An antibody Fv against a DUF35 domain-containing protein

The surface covered by this Fv consisted mainly of β-strands and adjoining loops, where small hydrophobic side chains lay beside exposed backbone. It belonged to a DUF35 domain-containing protein from Bifidobacteriaceae. All structures and binding outcomes here came from a model, and none was measured.

Target sequence: MERIDVYRGRPVEDEDGNTVQGPLELWRSFTGLAAPVTVSESPTESSHGVPVGYTVYIRSEEPTGVLDTDVIGLRGLMLPVDGLPAVWENPRGKHIGDVITVRIREG

Starting Fv: VH: EVQLVQSGAEVKKPGASVKVSCKASGYTFTDYQIHWVRQAPGQGLEWIGGINLEEDFSFYRRKFQGRVTMTADTSTSTVYMELSSLRSEDTAVYYCARLLTPDQQIFGYWGQGTLVTVSS VL: DVQVTQSPSSLSASVGDRVTITCRSSQSLSLGYGANALSWYLHKPGKAPQLLIYEASKRASGVPDRFSGSGSGTDFTLTISSLQPEDFATYYCQQNYTVNTTFGQGTKVEIK

Predicted complex (target, then binder):
Amino acid sequence: MERIDVYRGRPVEDEDGNTVQGPLELWRSFTGLAAPVTVSESPTESSHGVPVGYTVYIRSEEPTGVLDTDVIGLRGLMLPVDGLPAVWENPRGKHIGDVITVRIREG
Amino acid sequence: EVQLVQSGAEVKKPGASVKVSCKASGYTFTDYQIHWVRQAPGQGLEWIGGINLEEDFSFYRRKFQGRVTMTADTSTSTVYMELSSLRSEDTAVYYCARLLTPDQQIFGYWGQGTLVTVSS
Amino acid sequence: DVQVTQSPSSLSASVGDRVTITCRSSQSLSLGYGANALSWYLHKPGKAPQLLIYEASKRASGVPDRFSGSGSGTDFTLTISSLQPEDFATYYCQQNYTVNTTFGQGTKVEIK
């Protein structure tokens, strides 16, 4: 289990009066698990995959409220959220939290 | 040689539950997740959820919250999906599928399917 | 959630024809390093779906080389270079970019 920070920008107006997302600020922190998603840099080296994102399992008794525009602070990285959460449960069917995907910036 | 063998067809009434089994062979059972996908008559494929056998938990699409339970028995290499409070729109062929790789939701191997019919 | 939409919904073709099916995603499926989170499946009535292509362009084991996948980002194509009798089926694309994986509505390839 590790700390999972959720960052969110507040709506602000730009110099033209348009509403845009302001600077990212810490919105809420959770605990959870992160599983890497990897791809091969080489067709012959599948055992040396390069992480391109994570499947993040976020513990919460209530739905987390994480938005697909949020950014996850995880393992020293700032990772944009992709898509809406799935439901995470234990083997007895008890709700544990949400499951989301984040990716490492392509840049 | 990876094989997934599912239990037989079921006929159920609305409000009942169904438990479909999926027996895996030909690989190390806990190394790969098993997922469930269904197809209603005349419809496309719909992902239901998956079970992480290594970490022993499940996850699924929110529309099934409160109605689906996924479990496993490692001694028999078998995964189960139980769907409760059945409705007529739950009539479908239910497939179990093993991921191709441990970390991407790519359905490399499929069971033969289990027809579940929900009718009055 | 990420949506994928196939075109066409159905087509008629003859044995030997080149068949092209497209899949469009509501957002980029690029994972980086040339990888894209898109797969293609073949499905016949009464049978299990069969994985054909993963990561947009990688052919699954045992899949004939007449099947190829291409594209990146939001636009993807499955090509069957010379249609065989066993290829008359419904084809599905699937995005696995998000945990809530989704399938296209399907493309039925029928004998002309």

Residues were numbered sequentially along each chain, not by an antibody convention. Heavy CDR-H2 and the adjacent framework paired with the target strand carrying Val87 and Glu89, while CDR-H3 reached target Thr38. Light CDR-L3 lay against target Ala86 and Val99, and CDR-L1 covered target Val39, Val50 and Val52. Each mutant was made from, and compared with, the best design so far, called the baseline.

The first mutant combined heavy Asp56→Lys with light Val99→Leu. The aspartate had touched target Pro91, while the valine had rested on target Ala86, Val99 and Ile100 and made a backbone hydrogen bond to Thr101. In a word, the prediction was worse. The model found no reliable pose, and neither swap could be singled out.

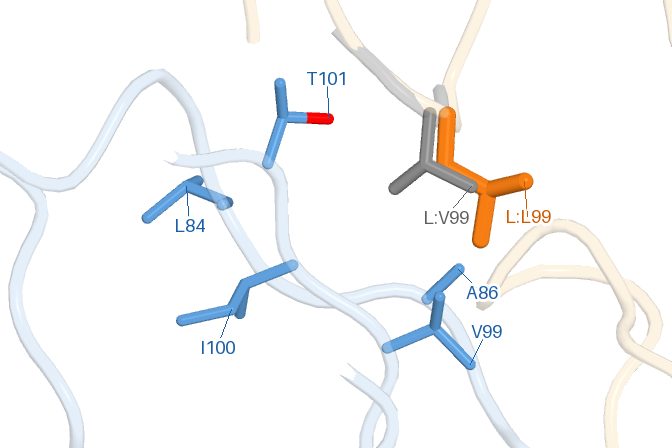
Light Val99→Leu overlaid on the baseline pose, with the old side chain gray, the new one orange, and target residues including Ala86, Val99 and Ile100 blue. Each close-up shows one of several predicted models, with close polar atoms joined by dashes; the text counts only contacts that most of the models share.

Heavy Ser58→Val came with heavy Gln104→Gly. The serine had paired backbone to backbone with target Glu89, and the glutamine had hydrogen-bonded to the backbone of target Thr38. Per the model, the pair probably lowered affinity. No dependable pose emerged. Glycine may have loosened CDR-H3, but its effect was not isolated.

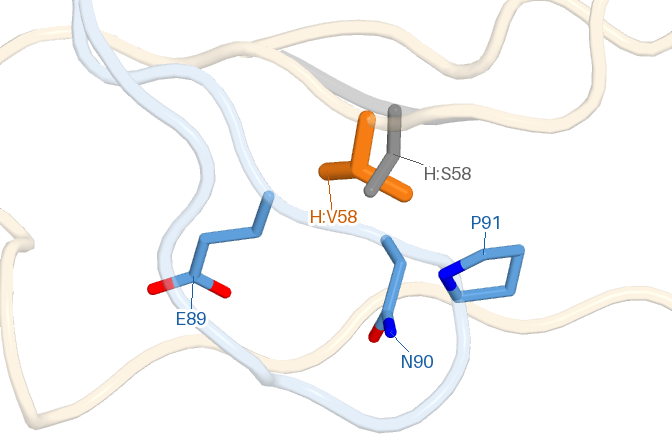
Heavy Ser58→Val beside target Glu89, Asn90 and Pro91.

Heavy Asp103→Leu replaced a residue that touched target Val37 and hydrogen-bonded to both backbone and side chain of Thr38. What the swap did to predicted binding was weaken it greatly. The pose became uncertain, plausibly because a leucine side chain could not accept the hydrogen bonds that a carboxylate could.

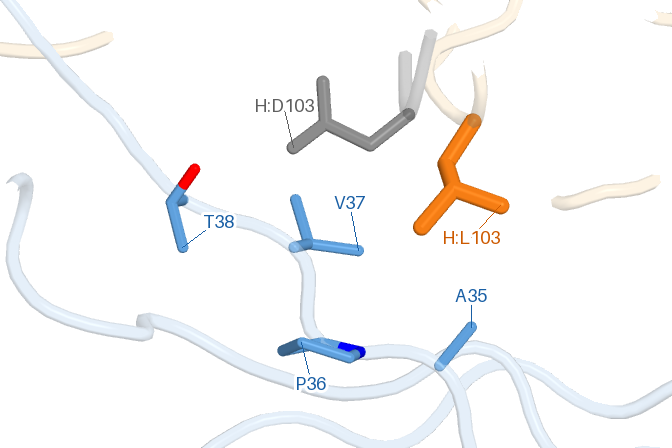
Heavy Asp103→Leu beside target Val37 and Thr38.

Heavy Asp56→Glu was paired with heavy Ser58→Val, at the positions facing target Pro91 and Glu89. There was reason to expect stronger binding, and this mutant became the baseline. Heavy Val58 kept the backbone pairing and added packing against target Glu89, whereas heavy Glu56 only grazed target Asn90 and Pro91. Light Val99 lost contact with target Ile100. Valine's preference for strand conformations may have helped, though the credit belonged to the pair.

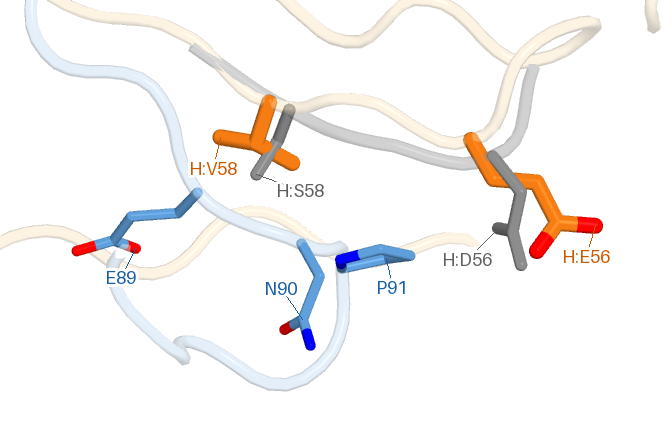
Heavy Ser58→Val and Asp56→Glu beside target Glu89, Asn90 and Pro91.

Light Val99→Leu was then made alone, where valine lay against target Ala86 and Val99. In this mutant, predicted recognition of the target was far poorer, with no settled pose. Since both residues were hydrophobic, leucine's longer reach or different branching was the likely cause.

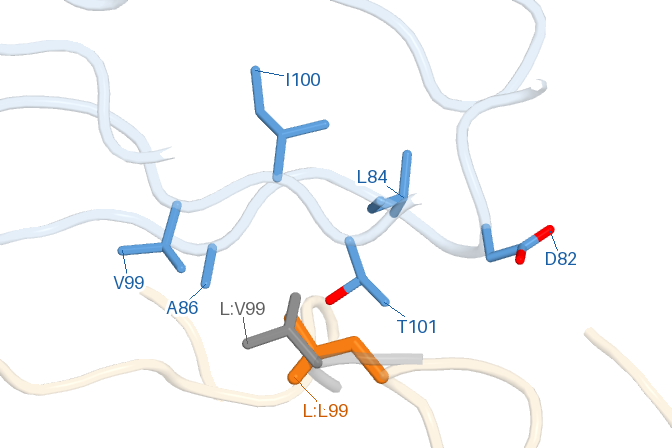
Light Val99→Leu among target Ala86, Val99 and Thr101.

Light Asn100→Phe removed an amide that hydrogen-bonded to the backbone of target Leu84 and Pro85. The computed result, in a word, was worse. The Fv adopted a different pose, with the phenylalanine against target Tyr7, suggesting that the amide had helped hold the original arrangement.

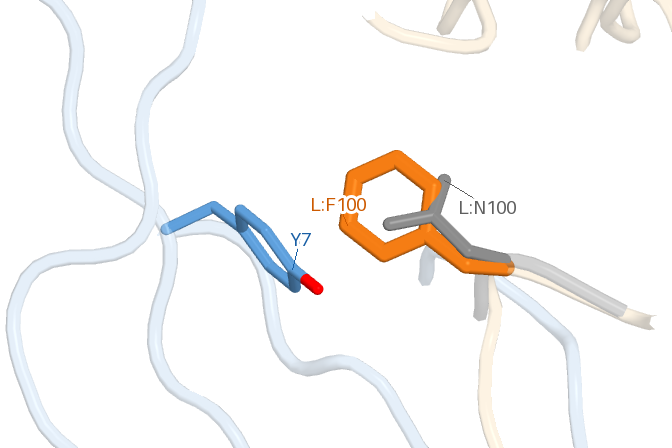
Light Asn100→Phe beside target Tyr7, with the baseline overlaid on the mutant's pose.

Light Glu55→Asp accompanied light Val99→Ile. The glutamate had only brushed target Val39, and the valine had sat on target Ala86 and Val99. According to the model, these swaps probably boosted affinity, and both entered the baseline. The aspartate made no lasting contact, while the isoleucine kept the valine's partners. Heavy Val58 also reached target Asn90, and light Asp1 hydrogen-bonded to the backbone of target Leu84. Isoleucine perhaps fitted where leucine had not because it retained valine's β-branch, although the gain could not be assigned to either swap.

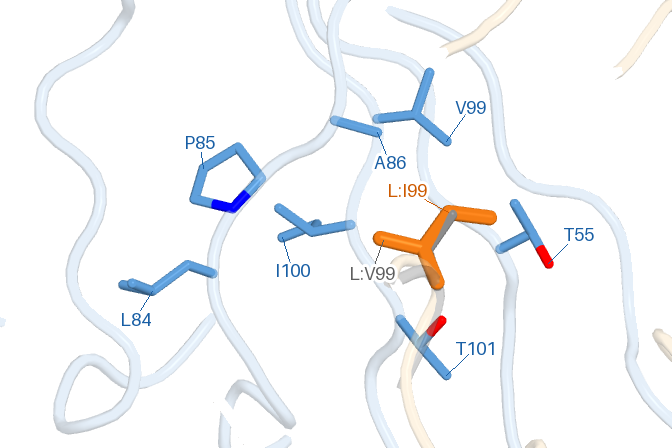
Light Val99→Ile among target Ala86, Val99 and Ile100.

Light Tyr97→Leu changed a residue that lay against target Asp82 and Arg103, with a backbone hydrogen bond to the latter. Its effect on modelled binding was to strengthen it greatly, and the swap was carried forward. Leucine still touched target Asp82, but the backbone bond now went to Thr101, and light Leu31 lost contact with target Arg103. The smaller side chain may have let CDR-L3 settle more comfortably against the strand.

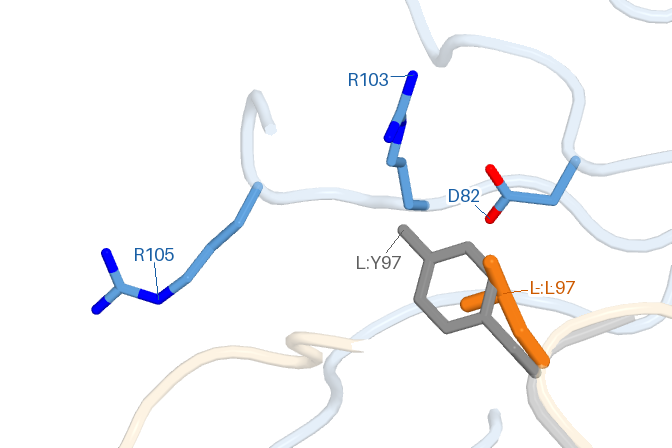
Light Tyr97→Leu beside target Asp82, Arg103 and Arg105.

Light Tyr33→Glu was combined with light Ile99→Tyr. The original tyrosine had covered target Val39, Val50 and Val52, and the isoleucine target Ala86 and Val99. The model gave reason to expect much weaker binding and offered no trustworthy pose. A charge among valines, a bulky ring in a snug site, or both could have been responsible.

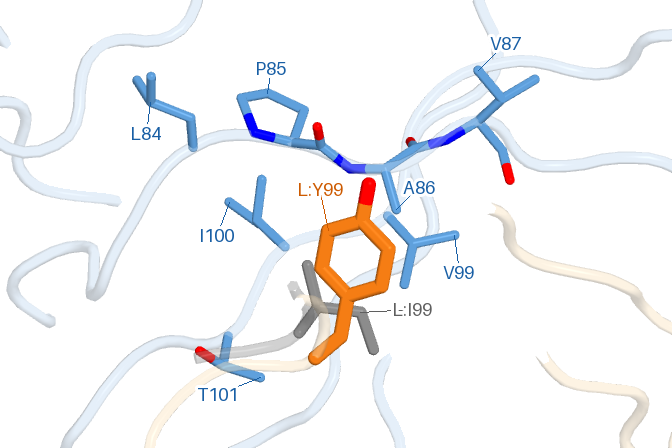
Light Ile99→Tyr overlaid on the baseline pose near target Ala86, Val87 and Val99.

Light Asn100→Ser shortened the residue bonded to the backbone of target Leu84 and Pro85. In this mutant, computed recognition was far poorer. Serine merely skimmed target Leu84 and Ala86. Heavy Val58 also lost its packing on target Asn90 and Pro91, and light Leu97 its bond to target Thr101. Polarity alone was apparently insufficient without the amide's reach and geometry.

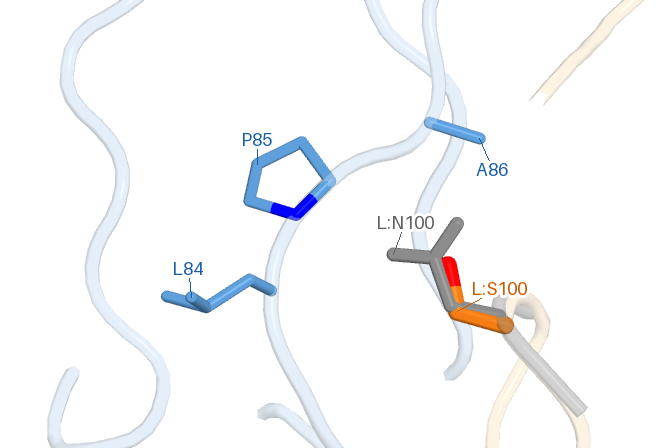
Light Asn100→Ser beside target Leu84, Pro85 and Ala86.

Light Tyr33→Gly removed the ring covering target Val39, Val50 and Val52. In a word, the prediction was neutral, and the baseline stood. Glycine made no persistent contact, and heavy Gln104 lost its bond to target Thr38. New contacts, from light Leu31 to target Arg103 and from light Tyr54 to target Pro43, may have compensated, or the ring may have contributed little.

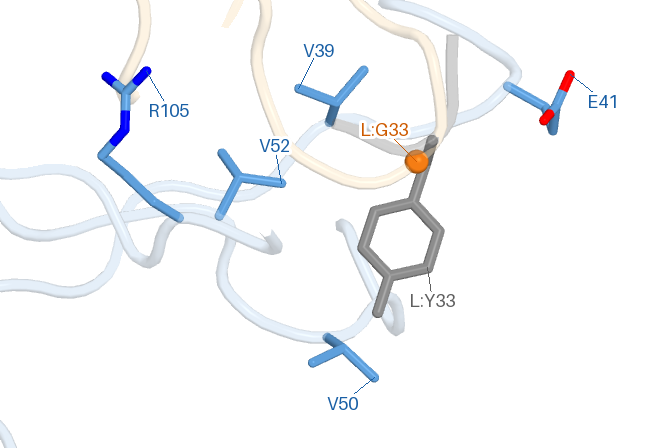
Light Tyr33→Gly beside target Val39, Val50 and Val52.

Light Thr98→Ser came with light Asn100→Pro. The threonine had touched target Asp82 and Gly83, and the asparagine had bonded to the backbone of target Leu84 and Pro85. Per the model, the pair probably lowered affinity sharply. No clear pose remained. Proline lacked the side-chain amide and may have distorted the loop, though it was not tested alone.

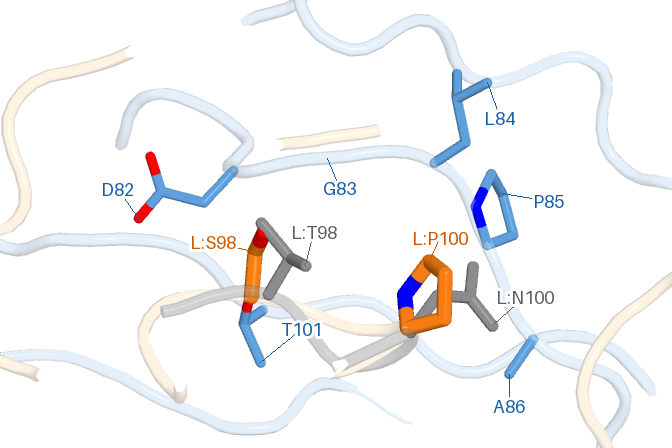
Light Thr98→Ser and Asn100→Pro overlaid on the baseline pose near target Asp82, Gly83, Leu84 and Pro85.

Light Ile99→Pro altered the residue seated on target Ala86 and Val99. What this did to predicted binding was weaken it severely, leaving the pose unresolved. Proline probably both sacrificed the branched packing and constrained the backbone of CDR-L3.

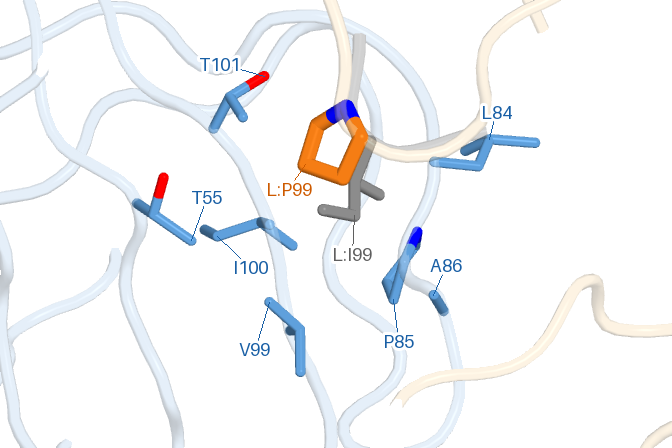
Light Ile99→Pro overlaid on the baseline pose near target Ala86, Val99 and Thr101.

Heavy Asn52→Met changed a CDR-H2 residue with no stable target contact. Binding was expected to be neither appreciably stronger nor weaker, and the swap was not kept. Methionine reached target Tyr57, but that contact apparently brought little net benefit.

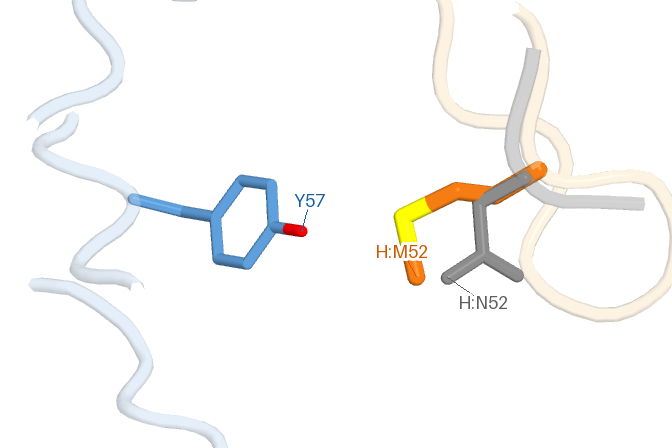
Heavy Asn52→Met beside target Tyr57.

Light Leu97→Phe was paired with light Ile99→Asn. The leucine had touched target Asp82 and bonded to Thr101, while the isoleucine had covered target Ala86 and Val99. In this mutant, modelled recognition was far poorer, and no pose was convincing. Restoring a ring at light position 97 or placing an amide on a hydrophobic patch could each have contributed.

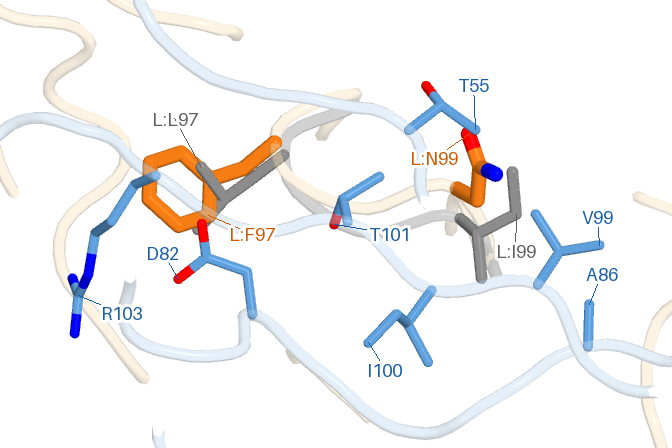
Light Ile99→Asn and Leu97→Phe overlaid on the baseline pose near target Asp82, Ala86, Val99 and Arg103.

Light Leu31→Tyr accompanied light Thr98→Ser. The leucine had touched target Val52, and the threonine target Asp82 and Gly83. Summed up in a word, the computed effect was neutral, so neither was retained. Tyrosine kept target Val52 and added Arg103, whereas serine made only glancing contacts. Heavy Gln104 gained contacts with target Val37 and Arg103, and light Asp1 with target Leu84, while light Ala35 left target Val39. Gains and losses may have cancelled.

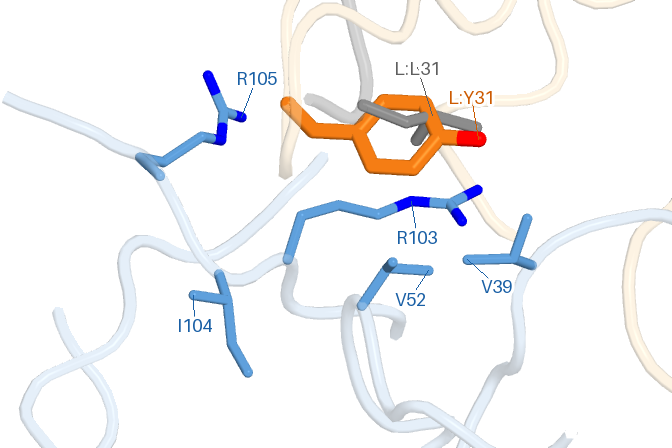
Light Leu31→Tyr beside target Val39, Val52 and Arg103.

Heavy Phe57→Asn was combined with light Tyr33→Ile. The phenylalanine had lain against target Leu33, Tyr57 and Trp88, and the tyrosine against target Val39, Val50 and Val52. Per the model, the pair probably left affinity about the same, and the baseline stayed. Asparagine kept target Tyr57 and Trp88, hydrogen-bonding to the latter, and isoleucine touched target Val39, Val50 and Arg105. Heavy Leu100 and Thr101 reached target Pro43, heavy Gln104 released target Thr38, and the backbone bond to target Thr101 passed from light Leu97 to Ile99. The interface seemed able to adjust to losing both rings.

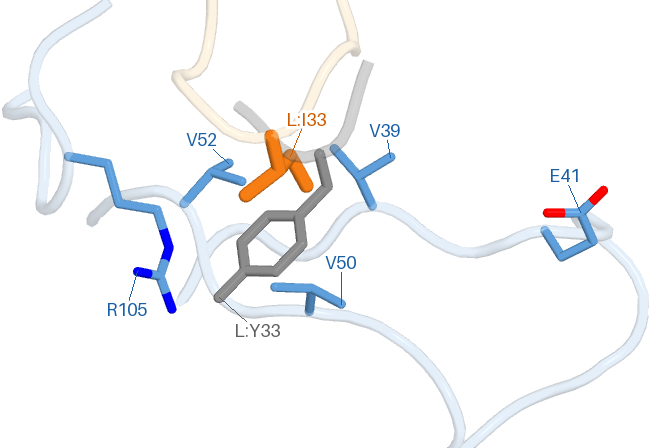
Light Tyr33→Ile beside target Val39, Val50 and Arg105.

The best design overall carried heavy Asp56→Glu and Ser58→Val with light Glu55→Asp, Tyr97→Leu and Val99→Ile. It was predicted to bind far better than the starting Fv, through a confidently modelled interface.

Final Fv: VH: EVQLVQSGAEVKKPGASVKVSCKASGYTFTDYQIHWVRQAPGQGLEWIGGINLEEEFVFYRRKFQGRVTMTADTSTSTVYMELSSLRSEDTAVYYCARLLTPDQQIFGYWGQGTLVTVSS VL: DVQVTQSPSSLSASVGDRVTITCRSSQSLSLGYGANALSWYLHKPGKAPQLLIYDASKRASGVPDRFSGSGSGTDFTLTISSLQPEDFATYYCQQNLTINTTFGQGTKVEIK

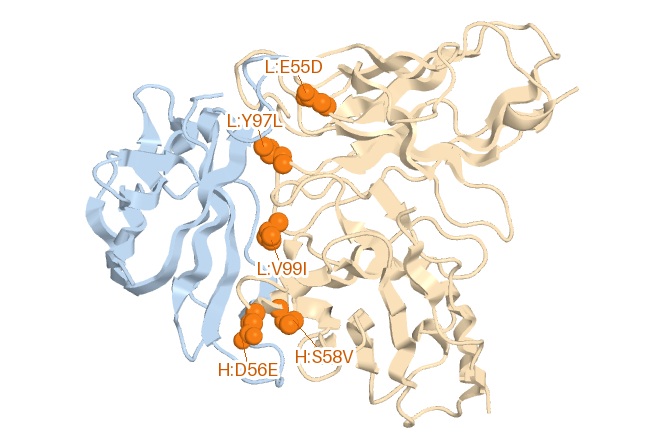
The whole final complex, with the target pale blue, the Fv pale orange, and side chains that differ from the start as orange spheres.

The predictions favored a binder that met this target's exposed backbone with well-placed polar groups: aspartate at heavy 103 for target Thr38, and asparagine at light 100 for target Leu84 and Pro85. In CDR-L3 they also favored leucine over tyrosine at light 97, and a β-branched valine or isoleucine at light 99 against target Ala86 and Val99. Heavy Val58, favored together with Glu56, continued the backbone pairing with target Glu89. Heavy Tyr60 paired with target Val87 and heavy Arg62 formed a salt bridge with target Asp98, though neither was varied. Light 31, 33 and 98 and heavy 52 and 57 tolerated some change, in several cases tested only in pairs. The clearest things to avoid were replacing the polar anchors at heavy 103 and light 100, and putting leucine or proline at light 99, where tyrosine and asparagine were also suspect.